Antibiotic biosynthesis monooxygenase and a nanobody, one change at a time

The target is antibiotic biosynthesis monooxygenase from Roseobacteraceae: MAVLVIAELKTAYERRDTLLEFVQTLAAHSRAEPGCLSYRPMLDVDQAGTIVIVEKWQSAAALEAHGQTAHMADFKAELGGVEVSIETFDIANPS
The starting nanobody, numbered sequentially from its first residue: QVQLVESGGGLVQAGGSLRLSCAASRRILSNYAVAWFRQAPGKEREFVAKIGSFSGRTTYGDSVKGRFTISRDNAEYLVYLQMDSLKPEDTAVYYCAAGIFAAVSTTPEEYDYWGQGTQVTVSS

Folding the sequences together gives this model.
């Protein structure tokens, strides 16, 4: 079972570009992880200050390992004042 | 500060059942995954089960899979842990927990909010 992750990061618009730099660094490292099928940061066109990350992981184990990486720890340290929402969904593994 | 409050613990014979409840604020249940952990004396906290806020996606620890069921009641702001086929090794303090990264983690250090715990004792 692959796992779809939808994360929303909401901050004041004035801080959005700084947060985006951290998100881009996180995405580059995450794409190199075993089991990362995609890692796509996006800007919400209607909600200034909102960044959405859509992730696909080959397995729940790959997602759990992702949560233990140094680049996730570094990113989490930068989330002061950021509202975070995370949902996960089981999806069929792409062939 | 947001609080989580567990209830429903007690003494039960092996093979019996218990249902634990976790009362949490509307904000927690709307925004974060909620999990149960347990800790036996002298042991590390062990992940038991978690449930996603919107998706309702459930994850179970290997030792409880097939015997325990996590569920949520959004109208009452409760998360339940139904524990069936209880064994003496299930004896522990059970904690309800939640956190920003709970949806993607079973590691206790990733959980920001914790209840005070409820004792479950399974006698042989």
Every structure and outcome here is a structure prediction model's computation, and none has been tested by experiment.

What does p.Arg57Asn, the first step, do to the starting nanobody's affinity for the target?

Prediction: Lowers it, by a wide margin, so the starting design remains the running best. Arg57 sits in CDR2, where it forms a salt bridge with the target's Asp90, hydrogen-bonds to Thr88 and lies against Val3 and Phe89. With Asn57 the model finds no reliable placement, so there are no new contacts to compare. A likely reason is that Asn, shorter and uncharged, cannot replace the salt bridge.

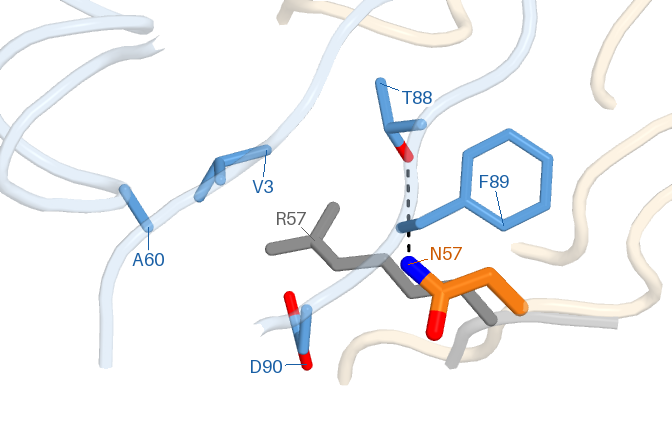
Close-up of p.Arg57Asn near target residues Val3, Thr88, Phe89 and Asp90, with the old side chain gray, the new one orange and the target blue. In every panel, a dashed line is a polar contact in that particular model; some don't hold up in repeat predictions, and the text doesn't count them.

Is the p.Phe101Leu/p.Ser105Arg variant a stronger or weaker binder than the running best?

Prediction: Weaker, and by a lot; the change is dropped. Both residues are in CDR3. Phe101 fills a greasy patch formed by the target's Met72, Leu79 and Ile86 and the carbon chain of Lys76, while Ser105 makes only slight contact with Glu64 and Gln68. No trustworthy pose emerges for the variant. Leu keeps the oily character but loses the aromatic ring, which may matter here, though the two changes cannot be separated.

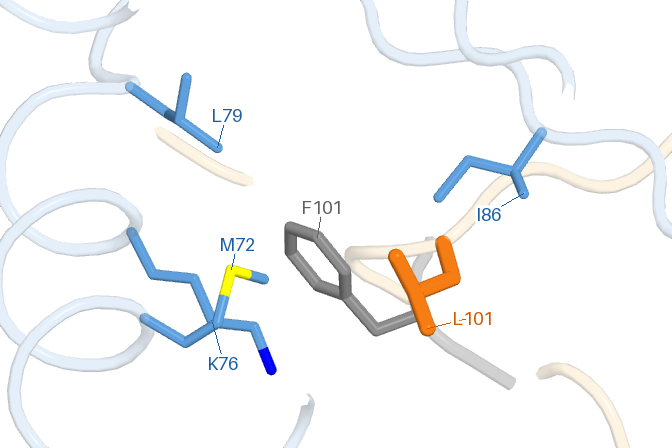
Close-up of p.Phe101Leu beside target residues Met72, Lys76, Leu79 and Ile86.

Where does the p.Phe54Lys/p.Thr107Ala variant land relative to the running best?

Prediction: Above it, and it becomes the running best. In CDR2, Phe54 rests on the target's Glu87 and Phe89, and its backbone hydrogen-bonds to Glu87. Lys54 keeps that backbone bond, gives up Phe89 and adds a salt bridge with Glu87. In CDR3, Thr107 loses its hydrogen bond to Gln68, and Ala107 only grazes Glu64. The gain plausibly reflects a positive charge meeting a negative one, but the step does not isolate it.

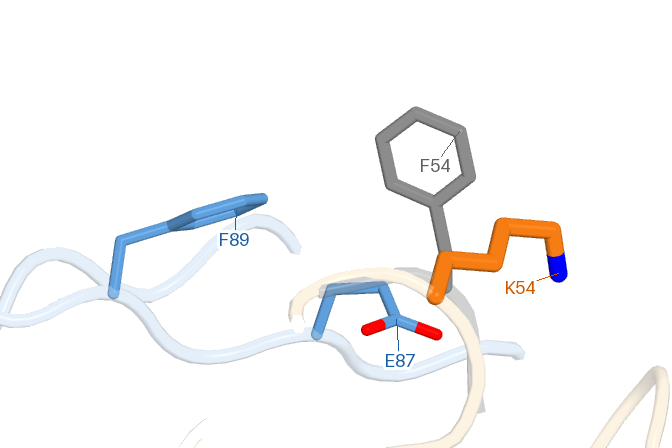
Close-up of p.Phe54Lys beside target residues Glu87 and Phe89.

Could p.Ser53Gly/p.Lys54Phe/p.Val104Ser give the binder a tighter hold on the target?

Prediction: No, a much looser hold, and the running best stands. Ser53 hydrogen-bonds to the target's Glu87, Lys54 pairs with the same residue, and Val104 in CDR3 nestles against Leu63 and Ile86. The model offers no dependable pose for the triple variant. Together the changes remove a polar side chain, a charge and a greasy contact, any of which could contribute to the loss.

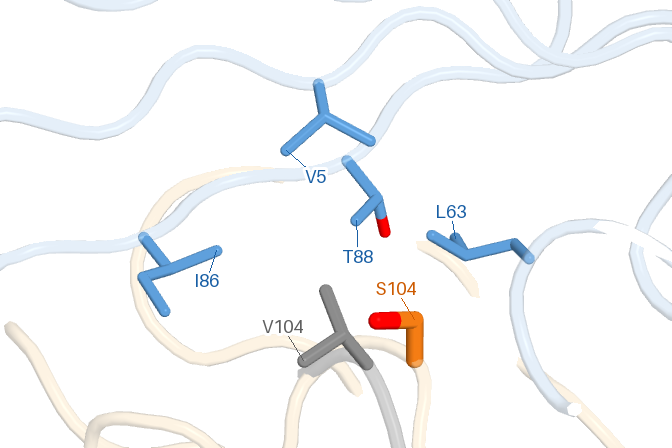
Close-up of p.Val104Ser, with the variant laid onto the earlier design's pose, near target residues Leu63 and Ile86.

What does p.Arg57Lys/p.Thr106Ala do to affinity for the target?

Prediction: Lowers it, by a large amount, so neither change is kept. Lys57 retains the salt bridge with the target's Asp90 and still touches Thr88 and Phe89, but loses the hydrogen bond to Thr88 and the contact with Val3. In CDR3, Ala106 keeps its backbone hydrogen bond to Glu64 but not the one from the Thr side chain. Ser105 gains a bond to Glu64, without rescuing the variant. Positive charge alone seems not to be enough at position 57, though the paired change clouds that reading.

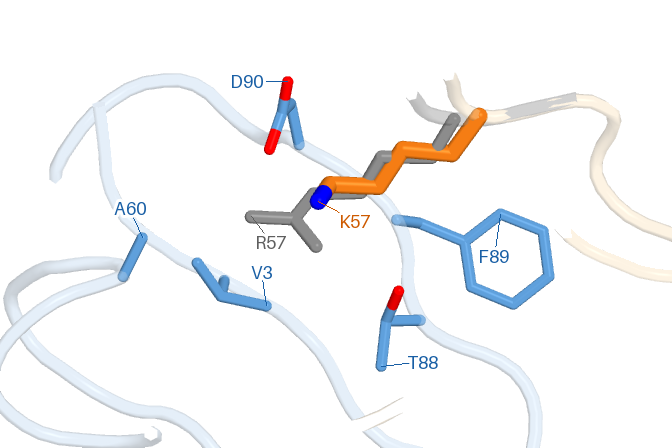
Close-up of p.Arg57Lys near target residues Val3, Thr88, Phe89 and Asp90.

Is the p.Val104Met variant a stronger or weaker binder than the running best?

Prediction: Stronger, and the change is carried forward. Val104 touches the target's Leu63 and Ile86; Met104 is listed against Leu63 only. Nearby, Ser105 gains a hydrogen bond to Glu64 while Thr106 loses some contact with that residue. Met's longer, flexible, greasy side chain suits an oily surface, but the contact list itself does not clearly account for the gain.

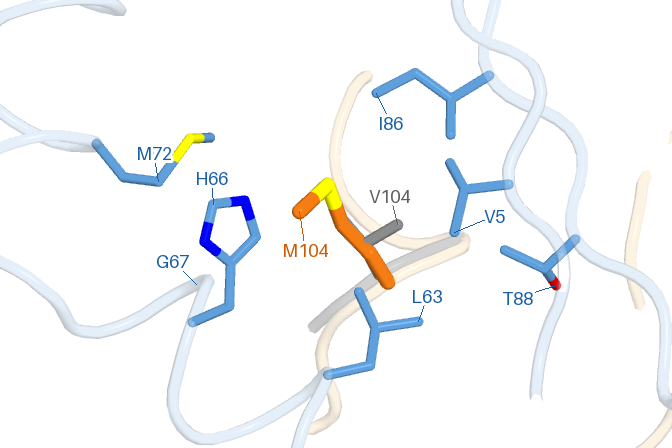
Close-up of p.Val104Met near target residues Leu63, His66, Met72 and Ile86.

Where does the p.Met104Ser/p.Ser105Leu variant land relative to the running best?

Prediction: Far below it, and the running best is unchanged. Ser104 still touches the target's Leu63, but with a small polar side chain in place of a long greasy one. Leu105 rests on Glu64 and Gly67, replacing the hydrogen bond Ser105 made to Glu64. The loss probably reflects poorer matches of polarity at one or both positions.

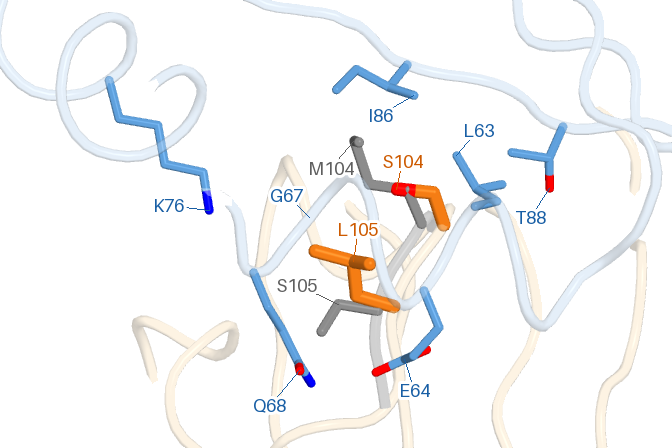
Close-up of p.Met104Ser/p.Ser105Leu near target residues Leu63, Glu64, Gly67 and Ile86.

Could p.Ser55Arg/p.Arg57Asn give the binder a tighter hold on the target?

Prediction: No, a far looser hold; both changes are discarded. Ser55's side chain hydrogen-bonds to the target's Glu87 and to the backbone of Thr88. Arg55 keeps only its own backbone bond to Glu87 and some contact there. Asn57 touches Phe89 but loses the salt bridge with Asp90. Bonds from Ser53 to Glu87 and Thr106 to Glu64 vanish too. The added Arg does not make up for the charge pairing lost at position 57.

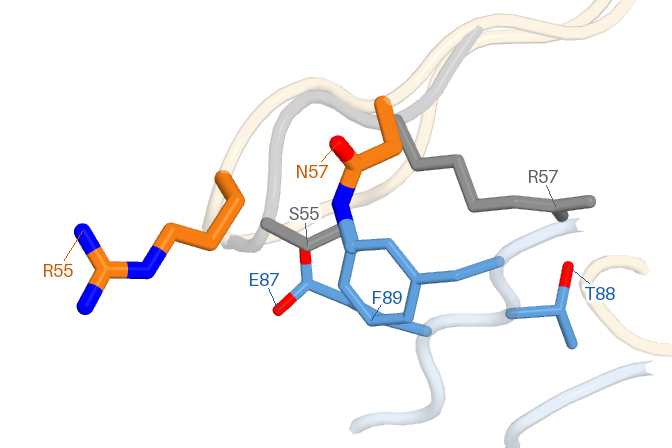
Close-up of p.Ser55Arg/p.Arg57Asn, with the old binder laid onto the new pose, near target residues Glu87, Thr88 and Phe89.

What does p.Gly52Trp do to affinity for the target?

Prediction: Lowers it, by a wide margin, and Gly52 is retained. This CDR2 residue has no steady contact with the target. Trp52 only skims Glu87 and Thr88, while Arg57 loses its contacts with Thr88 and Phe89. The large ring may be disturbing its neighbor without earning much contact of its own.

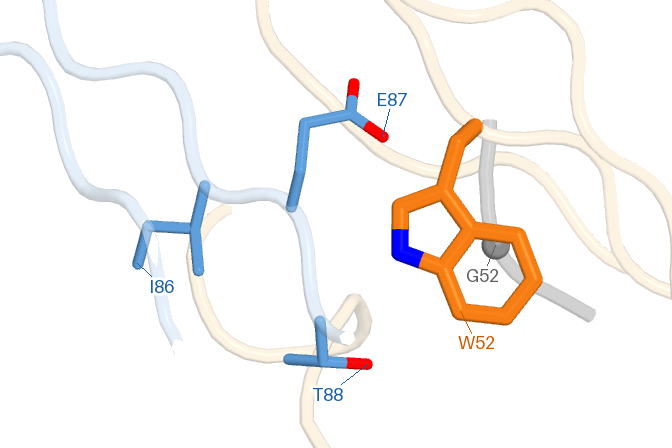
Close-up of p.Gly52Trp near target residues Ile86, Glu87 and Thr88.

Is the p.Lys54Arg/p.Ser105Glu variant a stronger or weaker binder than the running best?

Prediction: Weaker, so the running best holds its place. Arg54 keeps everything Lys54 had with the target's Glu87 and adds a hydrogen bond to Ser85. Glu105 trades the bond to Glu64 for a salt bridge with Lys76, a hydrogen bond to Gln68 and contact with Gly67. On paper this is a richer set of contacts, and it does not explain the loss. One possible cost is placing a negative Glu in a region that includes the target's Glu64.

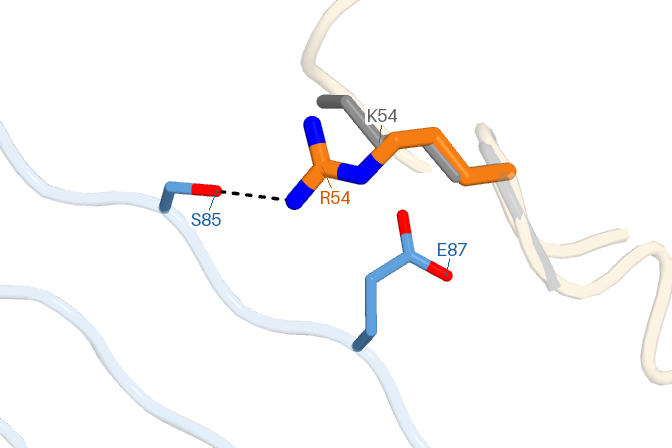
Close-up of p.Lys54Arg near target residues Ser85 and Glu87.

Where does the p.Arg57Asp variant land relative to the running best?

Prediction: Far below it, and Arg57 stays. Asp57 still touches the target's Thr88, but now sets a negative charge close to Asp90, where Arg made a salt bridge. Lys54 gains a hydrogen bond to Ser85, while Ser55 loses its bond to the Thr88 backbone and Thr106 its bond to Glu64. Repulsion between like charges is the likely reason.

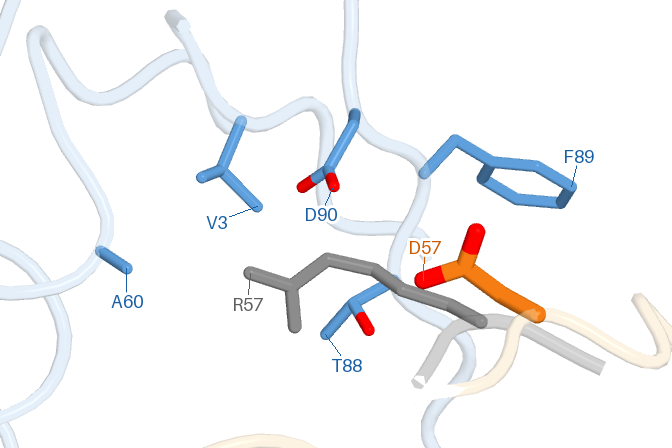
Close-up of p.Arg57Asp near target residues Val3, Thr88, Phe89 and Asp90.

Could p.Ile100Met/p.Ser105Gly/p.Glu110Leu give the binder a tighter hold on the target?

Prediction: Yes, a tighter hold, and all three CDR3 changes enter the running best. Ile100 touches only the target's Val84; Met100 also reaches Lys76 and Leu79. Gly105 gives up the hydrogen bond to Glu64. Leu110 swaps a salt bridge with Lys76 for contact with Gly67 and Gln68, and the binder's Asp112 takes over the pairing with Lys76. Asn31 newly touches Glu83 and Met104 touches His66, while Ser55 and Arg57 lose some contacts. Broader greasy contact may help, but no single change can claim the gain.

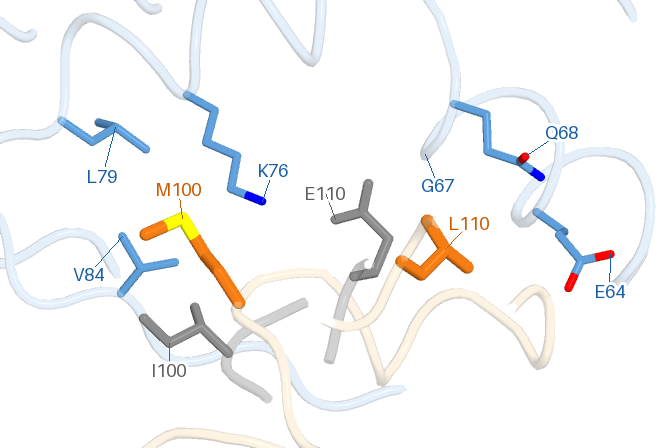
Close-up of p.Ile100Met/p.Glu110Leu near target residues Gly67, Gln68, Lys76, Leu79 and Val84.

What does p.Ser53Asn/p.Ser55Gly/p.Gly105Glu do to affinity for the target?

Prediction: Lowers it, by a large amount; none of the three is kept. Ser53 and Ser55 each bond to the target's Glu87 through both backbone and side chain, while Gly105 barely meets Glu64. The variant yields no pose worth trusting. Gly55 has no side chain with which to bond Glu87, a plausible part of the loss, but the three effects remain tangled.

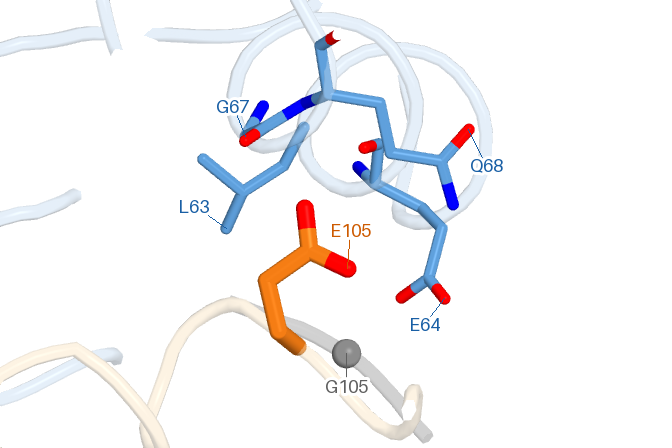
Close-up of p.Gly105Glu near target residues Leu63, Glu64, Gly67 and Gln68.

Is the p.Gly52Trp variant, now built on the updated running best, a stronger or weaker binder than it?

Prediction: Stronger, and Trp52 is carried forward. Here Gly52 only brushes the target's Glu87, whereas Trp52 lies firmly against Glu87 and hydrogen-bonds to Thr88. The same change fares badly in the earlier background, so its value appears to depend on the surrounding residues. The CDR3 changes made in between may allow the better fit, but the contacts do not show how.

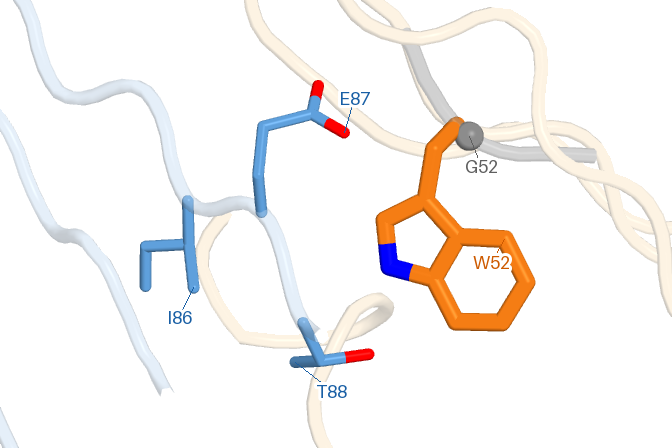
Close-up of p.Gly52Trp in the updated background, near target residues Ile86, Glu87 and Thr88.

Where does the p.Phe101Tyr variant land relative to the running best?

Prediction: On par, so Phe101 is kept. Tyr101 preserves the contacts with the target's Met72, Lys76 and Ile86 and adds a hydrogen bond to the backbone of Met72. Keeping the aromatic ring probably preserves the fit; why the extra bond brings no gain is not evident from the contacts.

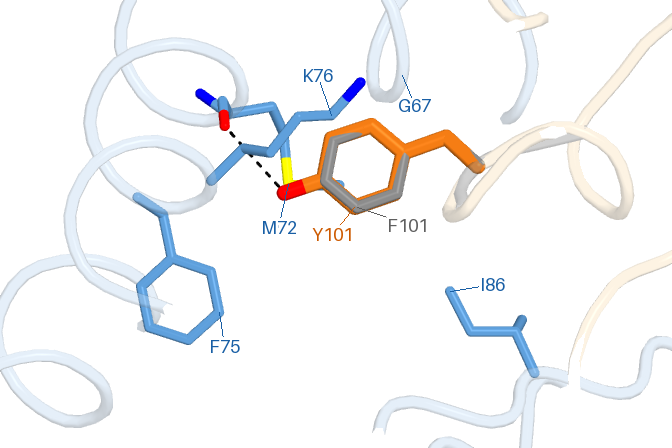
Close-up of p.Phe101Tyr near target residues Met72, Lys76 and Ile86.

Could p.Leu110Ser give the binder a tighter hold on the target?

Prediction: No, a looser hold, and Leu110 remains. Leu110 covers the target's Gly67 and Gln68. Ser110 hydrogen-bonds to Gln68 instead, and Met104 loses its contact with His66. The new polar bond apparently does not repay the greasy contact given up.

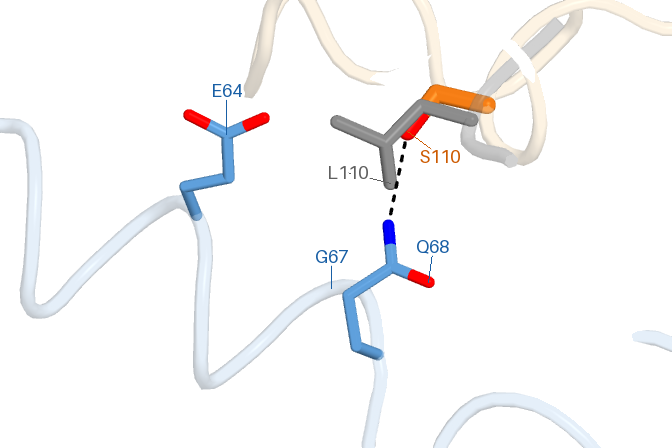
Close-up of p.Leu110Ser near target residues Glu64, Gly67 and Gln68.

Which design finishes as the overall best?

Prediction: The one carrying p.Gly52Trp/p.Phe54Lys/p.Ile100Met/p.Val104Met/p.Ser105Gly/p.Thr107Ala/p.Glu110Leu, expected to bind far more strongly than the starting nanobody.

The final sequence: QVQLVESGGGLVQAGGSLRLSCAASRRILSNYAVAWFRQAPGKEREFVAKIWSKSGRTTYGDSVKGRFTISRDNAEYLVYLQMDSLKPEDTAVYYCAAGMFAAMGTAPELYDYWGQGTQVTVSS

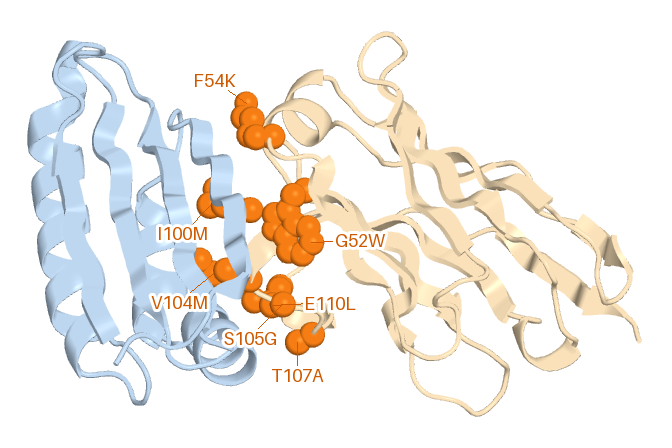
The whole final complex, with the target pale blue, the binder pale orange and the side chains that differ from the start shown as orange spheres.

What, then, does this target want from a binder?

Prediction: Two kinds of surface, each with its own chemistry. Along the target's edge from Glu87 to Asp90, the predictions favor polar and positively charged CDR2 residues. Arg57 is the clearest case: Asn and Asp both fail there alone, and Lys fails alongside another change. Small Ser residues at 53 and 55 fit well around Glu87, and every variant replacing them does poorly, though always in company. Lys54 looks favorable beside Glu87, again without an isolated test. Trp52 helps only in the later background, so a large ring there should be tried again whenever its neighbors change.

Over the patch around Leu63, Met72, Lys76 and Ile86, the predictions favor greasy CDR3 side chains. Met104 beats Val on its own, and Ser at that position appears only in losing combinations. Position 101 seems to want an aromatic ring, with Phe and Tyr about equal. Leu110 is better than Ser, while Met100 arrives in a successful group and remains unproven alone. Position 105 tolerates Gly; Arg, Leu and Glu appear there only in weaker variants, each with other changes.

What to avoid is negative charge near Asp90, loss of Arg57, and small polar replacements within the greasy patch. A longer list of contacts is no guarantee either: some variants gain bonds and still come out no better.